Shaping a minibinder for a TerB family protein

The target is a TerB family tellurite resistance protein from Spirosoma: MYSPEISLGFGSIVYALSKLDGHVQKEETQIAQFLLSEGPHSALALSGYFLRESVQESAEDAYAFGMRRLIDKRAELTERTKRRFVTILLRVARSHEGMSPAELLFIRTFWRDIQPL

The starting design is a 93-residue minibinder: MSKKKDDDDEDDDDDKIIKKELKKKIKKLIKLLDKTFEELDELETEYEEAKKKGKNSEKAKELKKKIVKVIIKIDKIETKLEKAKEELKELKD

Predicted structure:
Amino acid sequence: MYSPEISLGFGSIVYALSKLDGHVQKEETQIAQFLLSEGPHSALALSGYFLRESVQESAEDAYAFGMRRLIDKRAELTERTKRRFVTILLRVARSHEGMSPAELLFIRTFWRDIQPL
Amino acid sequence: MSKKKDDDDEDDDDDKIIKKELKKKIKKLIKLLDKTFEELDELETEYEEAKKKGKNSEKAKELKKKIVKVIIKIDKIETKLEKAKEELKELKD
Repeated sequence: MYSPEISLGFGSIVYALSKLDGHVQKEETQIAQFLLSEGPHSALALSGYFLRESVQESAEDAYAFGMRRLIDKRAELTERTKRRFVTILLRVARSHEGMSPAELLFIRTFWRDIQPL
Repeated sequence: MSKKKDDDDEDDDDDKIIKKELKKKIKKLIKLLDKTFEELDELETEYEEAKKKGKNSEKAKELKKKIVKVIIKIDKIETKLEKAKEELKELKD
């Protein structure tokens, strides 16, 4: 599948989505853990998420870190993988209530950033 | 669940029919999801072209609304797909 670096980076991006409001909700953490555990190199993806949660990294810094990992390994990103990443973000965004405008903008921004890679 | 009431009774035959229908539904939903992502790509490309002519133009505003609706549609399709997959997983072979 894809390399561990992509899994680490995507875990960081899922955290960034969860952190948008300044506070990660329990429901978002639970669905993020479930969905990241289904992917390749799940231990690294979970580390990308939970280490940042433990130190309360900003959403902006987590997004930049995650996107750098994806850009560095962009040759491994298939269209199927890019689309799967978007659907995971959508499921996390609506985990405890409907998707907020900020979350929708985040996911659109992610698609615009990842699609040309 | 602890245990079935009966081994290999009429429920197995019904499960096979329902399982086949769910597999067909899943295949159709995957195709629809792919087409919807293609629509999103096309709309984002059109938006970038319209934005060159004025980011607050009437065309750019219309395209942004369509993009939001397509992202919401992707979410709805994914929800139906995950539900169908869960239902399939719950059926016995």

The site is mostly helical. Target Val86, Leu90, Leu104 and Trp111 offer nonpolar surface amid Glu79 and arginines 83, 91, 94, 108 and 112, and two binder helices lie against it. Every structure here is computed, and every outcome is deduced from those models, not measured. Each variant is compared with the working design, the best so far. Replacements are always in the binder.

What happens with isoleucine 71 to phenylalanine and aspartate 75 to methionine, both in the second helix?

Result: Predicted affinity decreases sharply, and no reliable complex emerges. Ile71 rested against target Arg108, while Asp75 touched Leu90 and formed a salt bridge with Arg94. Added bulk or lost charge could be responsible.

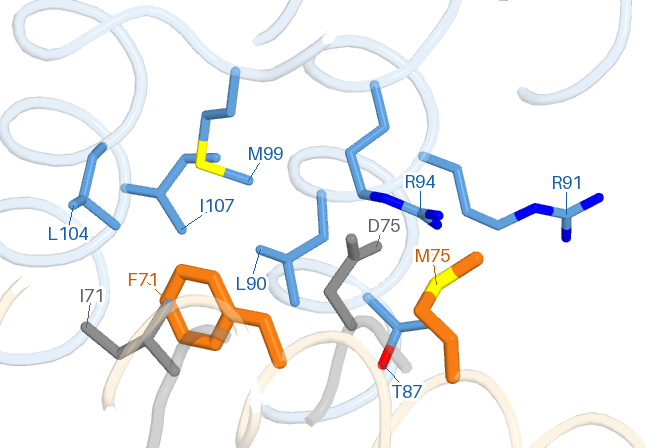
Isoleucine 71 to phenylalanine and aspartate 75 to methionine near target Leu90, Arg94 and Leu104, with old side chains gray, new ones orange and target residues blue. Dashes in these pictures mark polar contacts in a single prediction; the description keeps to bonds found in a majority of the models.

What about phenylalanine 37 to glutamate in the first helix, with isoleucine 72 to aspartate in the second?

Result: There is a large decrease in predicted affinity, with the binder's placement uncertain. Phe37 covered target Arg83, Val86, Thr87 and Trp111, and Ile72 met Leu104. Both replacements bring charge to nonpolar contacts, which is probably costly.

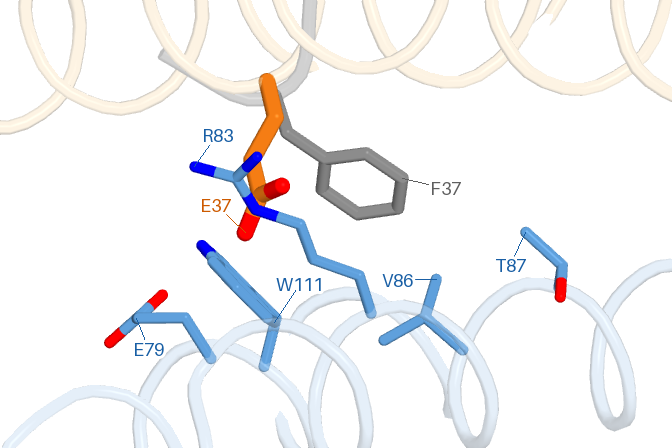
Phenylalanine 37 to glutamate, overlaid on the earlier pose, near target Arg83, Val86 and Trp111.

How do leucine 40 to lysine in the first helix and glutamate 78 to histidine in the second fare?

Result: Predicted affinity decreases greatly, and the model settles on no dependable arrangement. Leu40 lay against target Trp111, while Glu78 paired with Arg84 and touched Thr87 and Arg91. Either loss could matter.

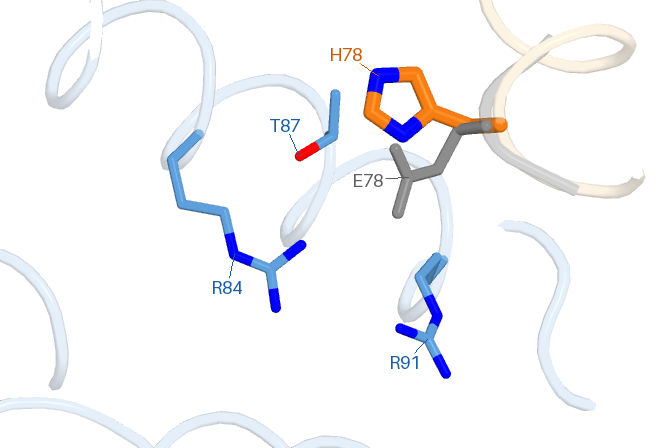
Glutamate 78 to histidine, overlaid on the earlier pose, near target Arg84, Thr87 and Arg91.

What does glutamate 78 to aspartate do alone?

Result: Predicted affinity increases, and this becomes the working design. The shorter acid still touches target Thr87, but leaves Arg84 and Arg91 and pairs with Arg94. It seems to hold the same charge in a more useful place.

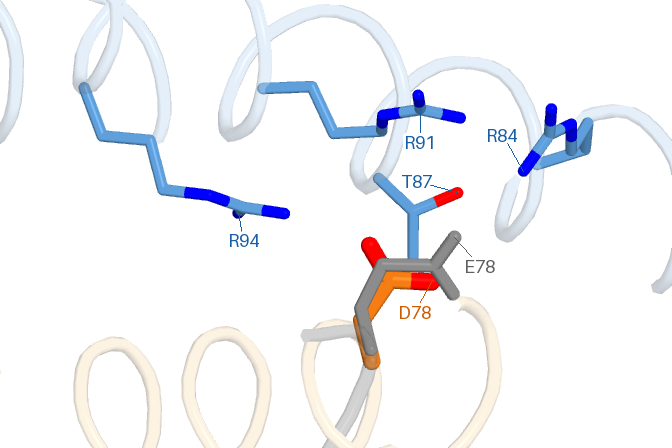
Glutamate 78 to aspartate among target Arg84, Thr87, Arg91 and Arg94.

What follows from aspartate 41 to lysine in the first helix, with lysine 89 to arginine in the second?

Result: A large increase in predicted affinity carries both replacements forward. Asp41 hydrogen-bonded to target Trp111 and Gln115 but sat near the similarly charged Glu79. Lys41 gives up those bonds and forms a salt bridge with Glu79. Elsewhere, binder Glu38 pairs with Arg83, Glu44 reaches Trp111 and Asp75 reaches Met99, while salt bridges to Arg112 disappear. Position 89 makes no lasting contact before or after, so turning repulsion into attraction at 41 is the likelier cause, though it is not tested alone.

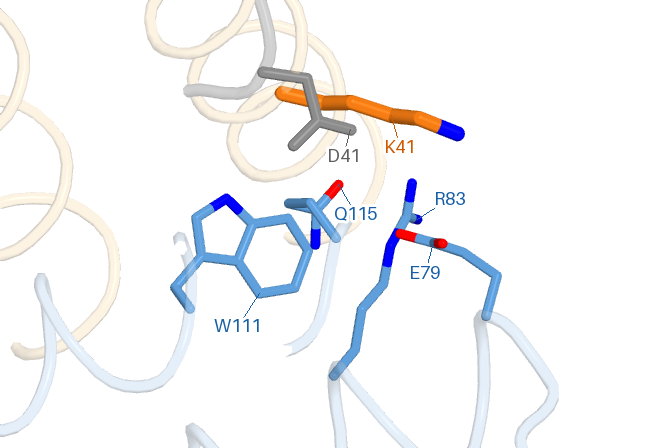
Aspartate 41 to lysine near target Glu79, Trp111 and Gln115.

What is the effect of leucine 40 to histidine?

Result: Predicted affinity decreases markedly. Histidine keeps leucine's contact with target Trp111 and adds a hydrogen bond to it, and binder Glu48 regains Arg112. However, Lys41 loses Glu79, Glu44 loses Trp111 and Asp75 loses Met99. The polar ring may disturb the wider fit.

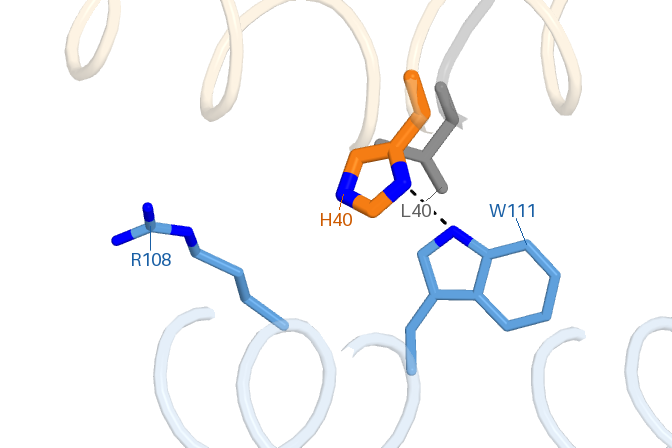
Leucine 40 to histidine beside target Arg108 and Trp111.

How does phenylalanine 37 to methionine compare?

Result: The decrease in predicted affinity is large. Methionine holds none of the ring's contacts with target Arg83, Val86, Thr87 and Trp111. The binder shifts, and its Glu38 and Lys41 lose their salt bridges. A flexible nonpolar chain apparently cannot stand in for the broad, rigid ring.

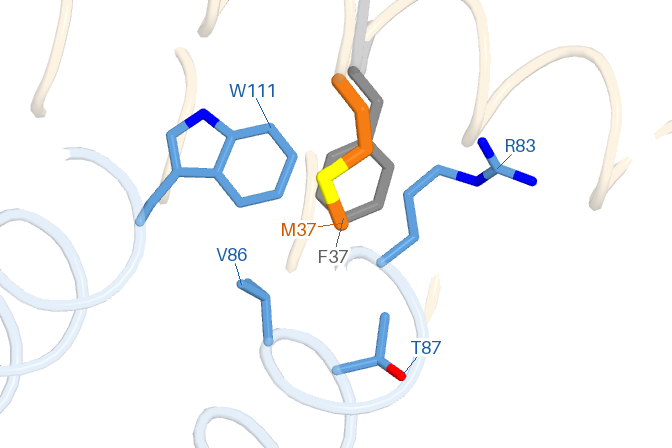
Phenylalanine 37 to methionine near target Arg83, Val86, Thr87 and Trp111.

What about aspartate 34 to asparagine in the first helix, together with aspartate 75 to asparagine?

Result: Predicted affinity decreases steeply, and the binder docks differently. The acids paired with target Arg83 and Arg94, respectively. Now Asn34 has no lasting partner, and Asn75 has left Leu90, Arg94 and Met99 for Pro4. Since the shapes hardly change, charge probably matters at one or both positions.

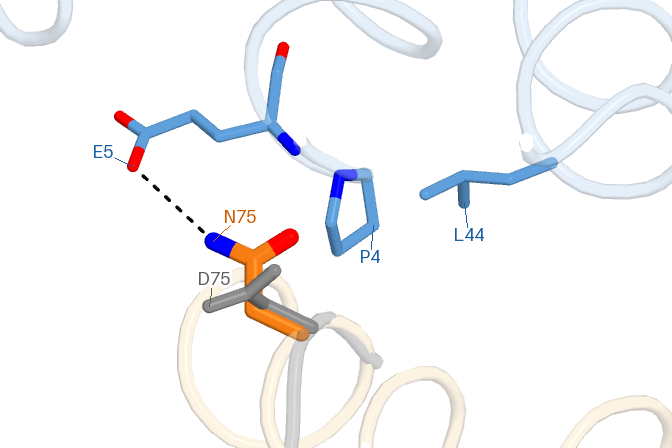
Aspartate 75 to asparagine, with the old binder overlaid on the new pose, near target Pro4, Glu5 and Leu44.

What does phenylalanine 37 to glutamate do by itself?

Result: Predicted affinity decreases greatly. The binder adopts another pose, in which Glu37 abandons the Val86 and Trp111 patch and pairs with target Arg68 and Arg69, close to the target's acidic Glu5 and Asp72. Salt bridges elsewhere do not appear to make up for the ring.

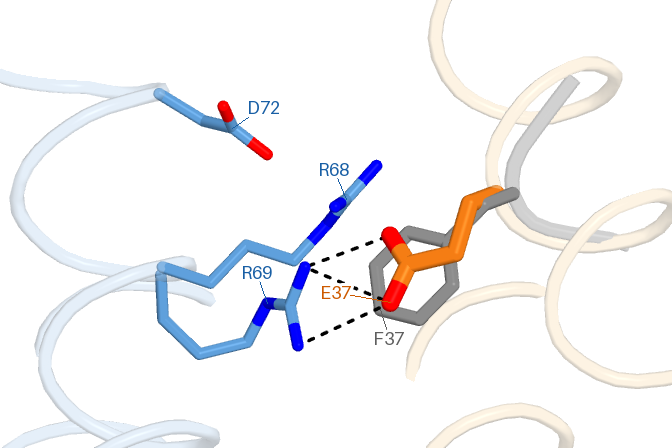
Phenylalanine 37 to glutamate, with the old binder overlaid on the new pose, near target Arg68, Arg69 and Asp72.

And phenylalanine 37 to aspartate?

Result: Here too, predicted affinity decreases sharply. The binder relocates, with Asp37 bridging to target Arg68 and Arg69. Neither length of acid seems to suit the largely nonpolar patch that Phe37 covers.

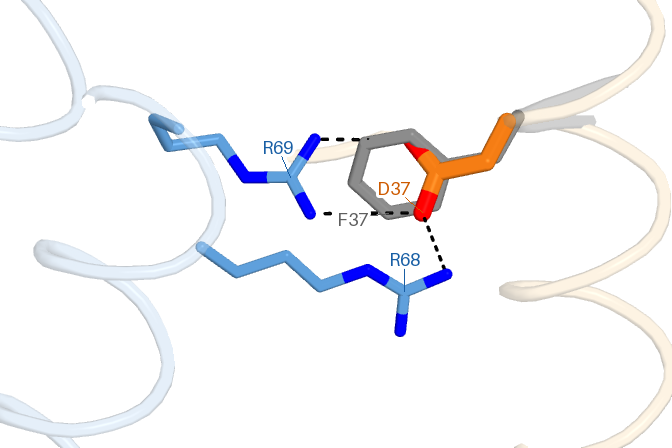
Phenylalanine 37 to aspartate, with the old binder overlaid on the new pose, near target Arg68 and Arg69.

What happens with isoleucine 71 to valine and isoleucine 72 to alanine?

Result: A large decrease in predicted affinity leaves no trustworthy docking. Both isoleucines touched target Leu104, and Ile71 also met Arg108. The smaller pair probably leaves this surface underfilled, though their separate shares are unknown.

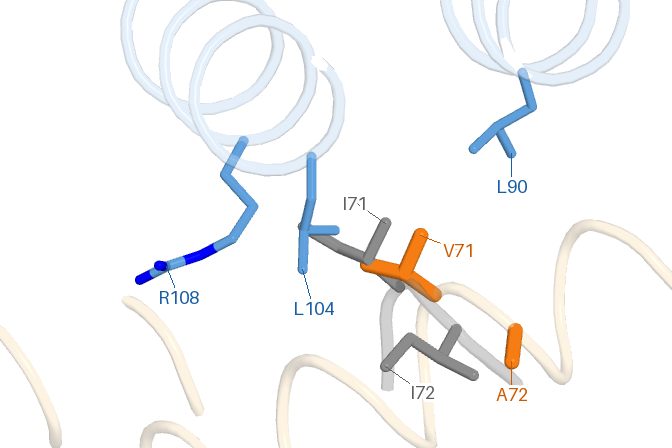
Isoleucine 71 to valine and isoleucine 72 to alanine near target Leu90, Leu104 and Arg108.

How does isoleucine 72 to phenylalanine fare?

Result: Predicted affinity is essentially unchanged, so the working design keeps Ile72. The ring retains target Leu104 and adds Met99, while binder Glu44 and Glu48 pair with Arg112. Meanwhile Lys41 loses Glu79, Glu44 loses Trp111 and binder Tyr47 loses Arg108. The gains and losses may cancel.

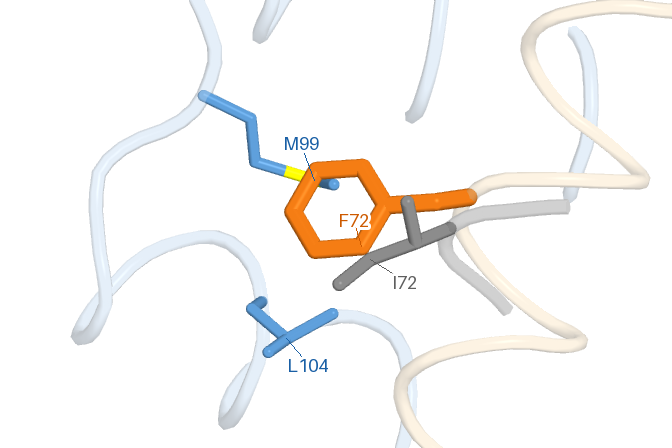
Isoleucine 72 to phenylalanine beside target Met99 and Leu104.

What comes of glutamate 44 to lysine in the first helix, with aspartate 78 to glutamine?

Result: Predicted affinity decreases heavily, and the complex cannot be modelled with confidence. In the working design, Glu44 pairs with target Arg108, and Asp78 with both Arg91 and Arg94. Reversing one charge and removing the other plausibly trades attraction for repulsion.

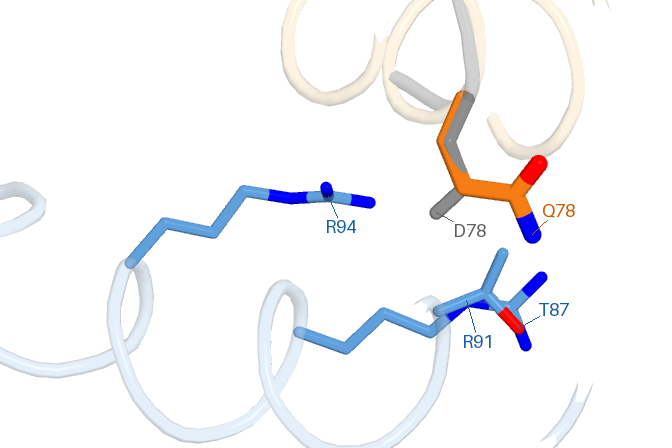
Aspartate 78 to glutamine, overlaid on the earlier pose, near target Thr87, Arg91 and Arg94.

What about glutamate 44 to aspartate?

Result: There is a large decrease in predicted affinity. Asp44 still touches target Arg112 and now hydrogen-bonds to Trp111, but the Arg108 salt bridge is gone. Unlike position 78, this one seems to need glutamate's reach.

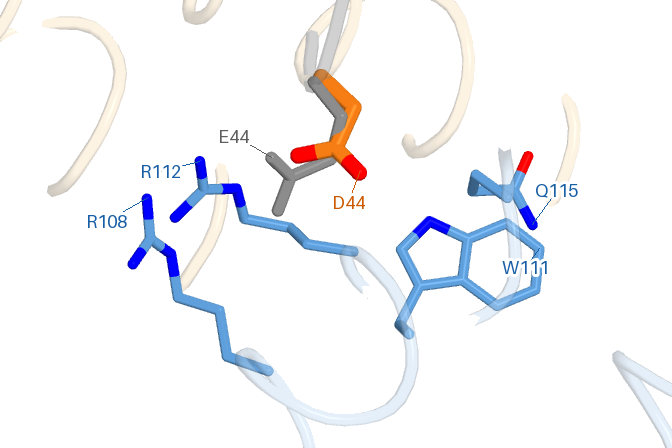
Glutamate 44 to aspartate near target Arg108, Trp111 and Arg112.

What does lysine 41 to leucine do?

Result: Predicted affinity decreases strongly, with no convincing placement for the binder. Leucine can neither pair with target Glu79, as lysine did, nor make the hydrogen bonds of the original aspartate. This position appears to need a polar side chain.

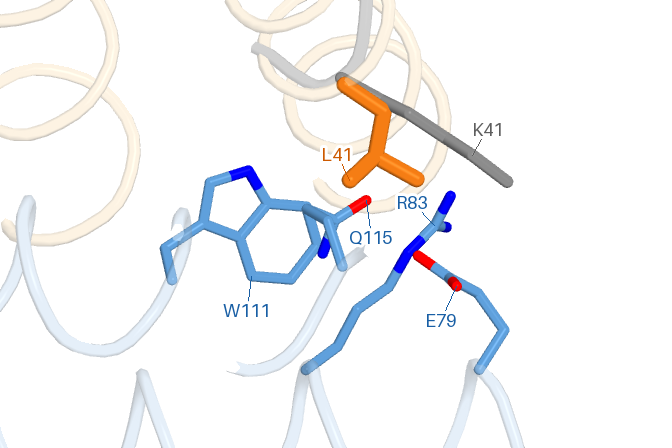
Lysine 41 to leucine, overlaid on the earlier pose, near target Glu79, Trp111 and Gln115.

What is the effect of valine 68 to phenylalanine in the second helix?

Result: Predicted affinity increases, and the replacement is kept. Valine touched only target Leu104, whereas the ring also reaches Leu105 and Arg108. It probably buries nonpolar surface that valine left exposed.

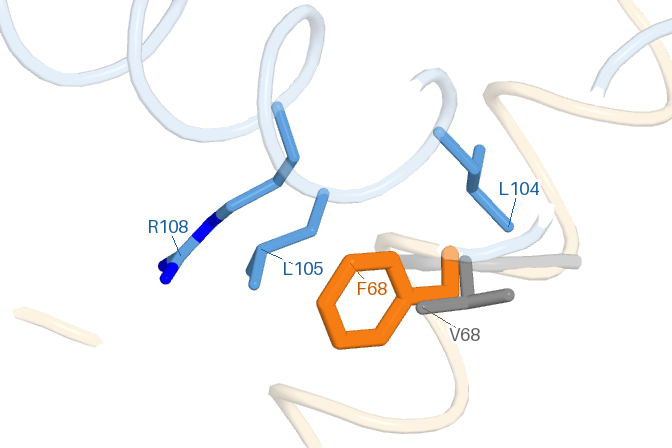
Valine 68 to phenylalanine beside target Leu104, Leu105 and Arg108.

The best design overall carries Lys41, Phe68, Asp78 and Arg89. Its interface is modelled with confidence, and its predicted affinity is far above that of the starting design.

Its sequence is: MSKKKDDDDEDDDDDKIIKKELKKKIKKLIKLLDKTFEELKELETEYEEAKKKGKNSEKAKELKKKIFKVIIKIDKIDTKLEKAKEELRELKD

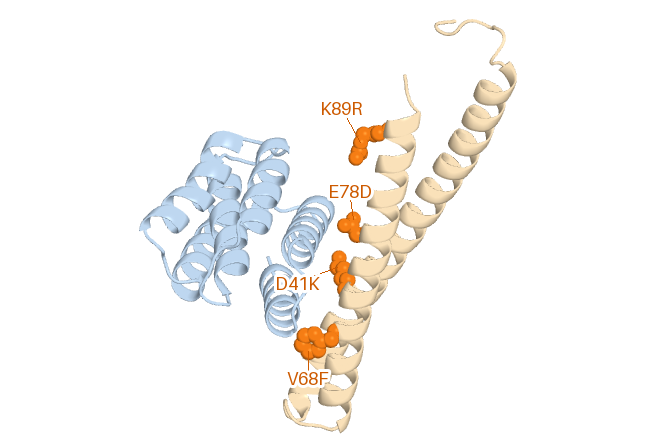
The final complex, with the target pale blue, the binder pale orange and side chains that differ from the start as orange spheres.

For this target, the predictions favor nonpolar anchors on both binder helices. On the first, Phe37 covers target Val86 and Trp111, with Leu40 alongside. On the second, Phe68, Ile71 and Ile72 gather around target Leu104, and position 72 also tolerates an aromatic ring.

Around these anchors, the predictions favor matched charges of suitable length: binder Lys41 for target Glu79, the longer Glu44 for Arg108, and the shorter Asp78 for Arg91 and Arg94. Binder Asp75 also pairs with Arg94, though it is only ever replaced alongside another residue.

The models argue against an acid or methionine at binder position 37, histidine at 40, leucine at 41 and aspartate at 44. They also disfavor shrinking 71 and 72 together, or stripping pairs of acids that face the target's arginines.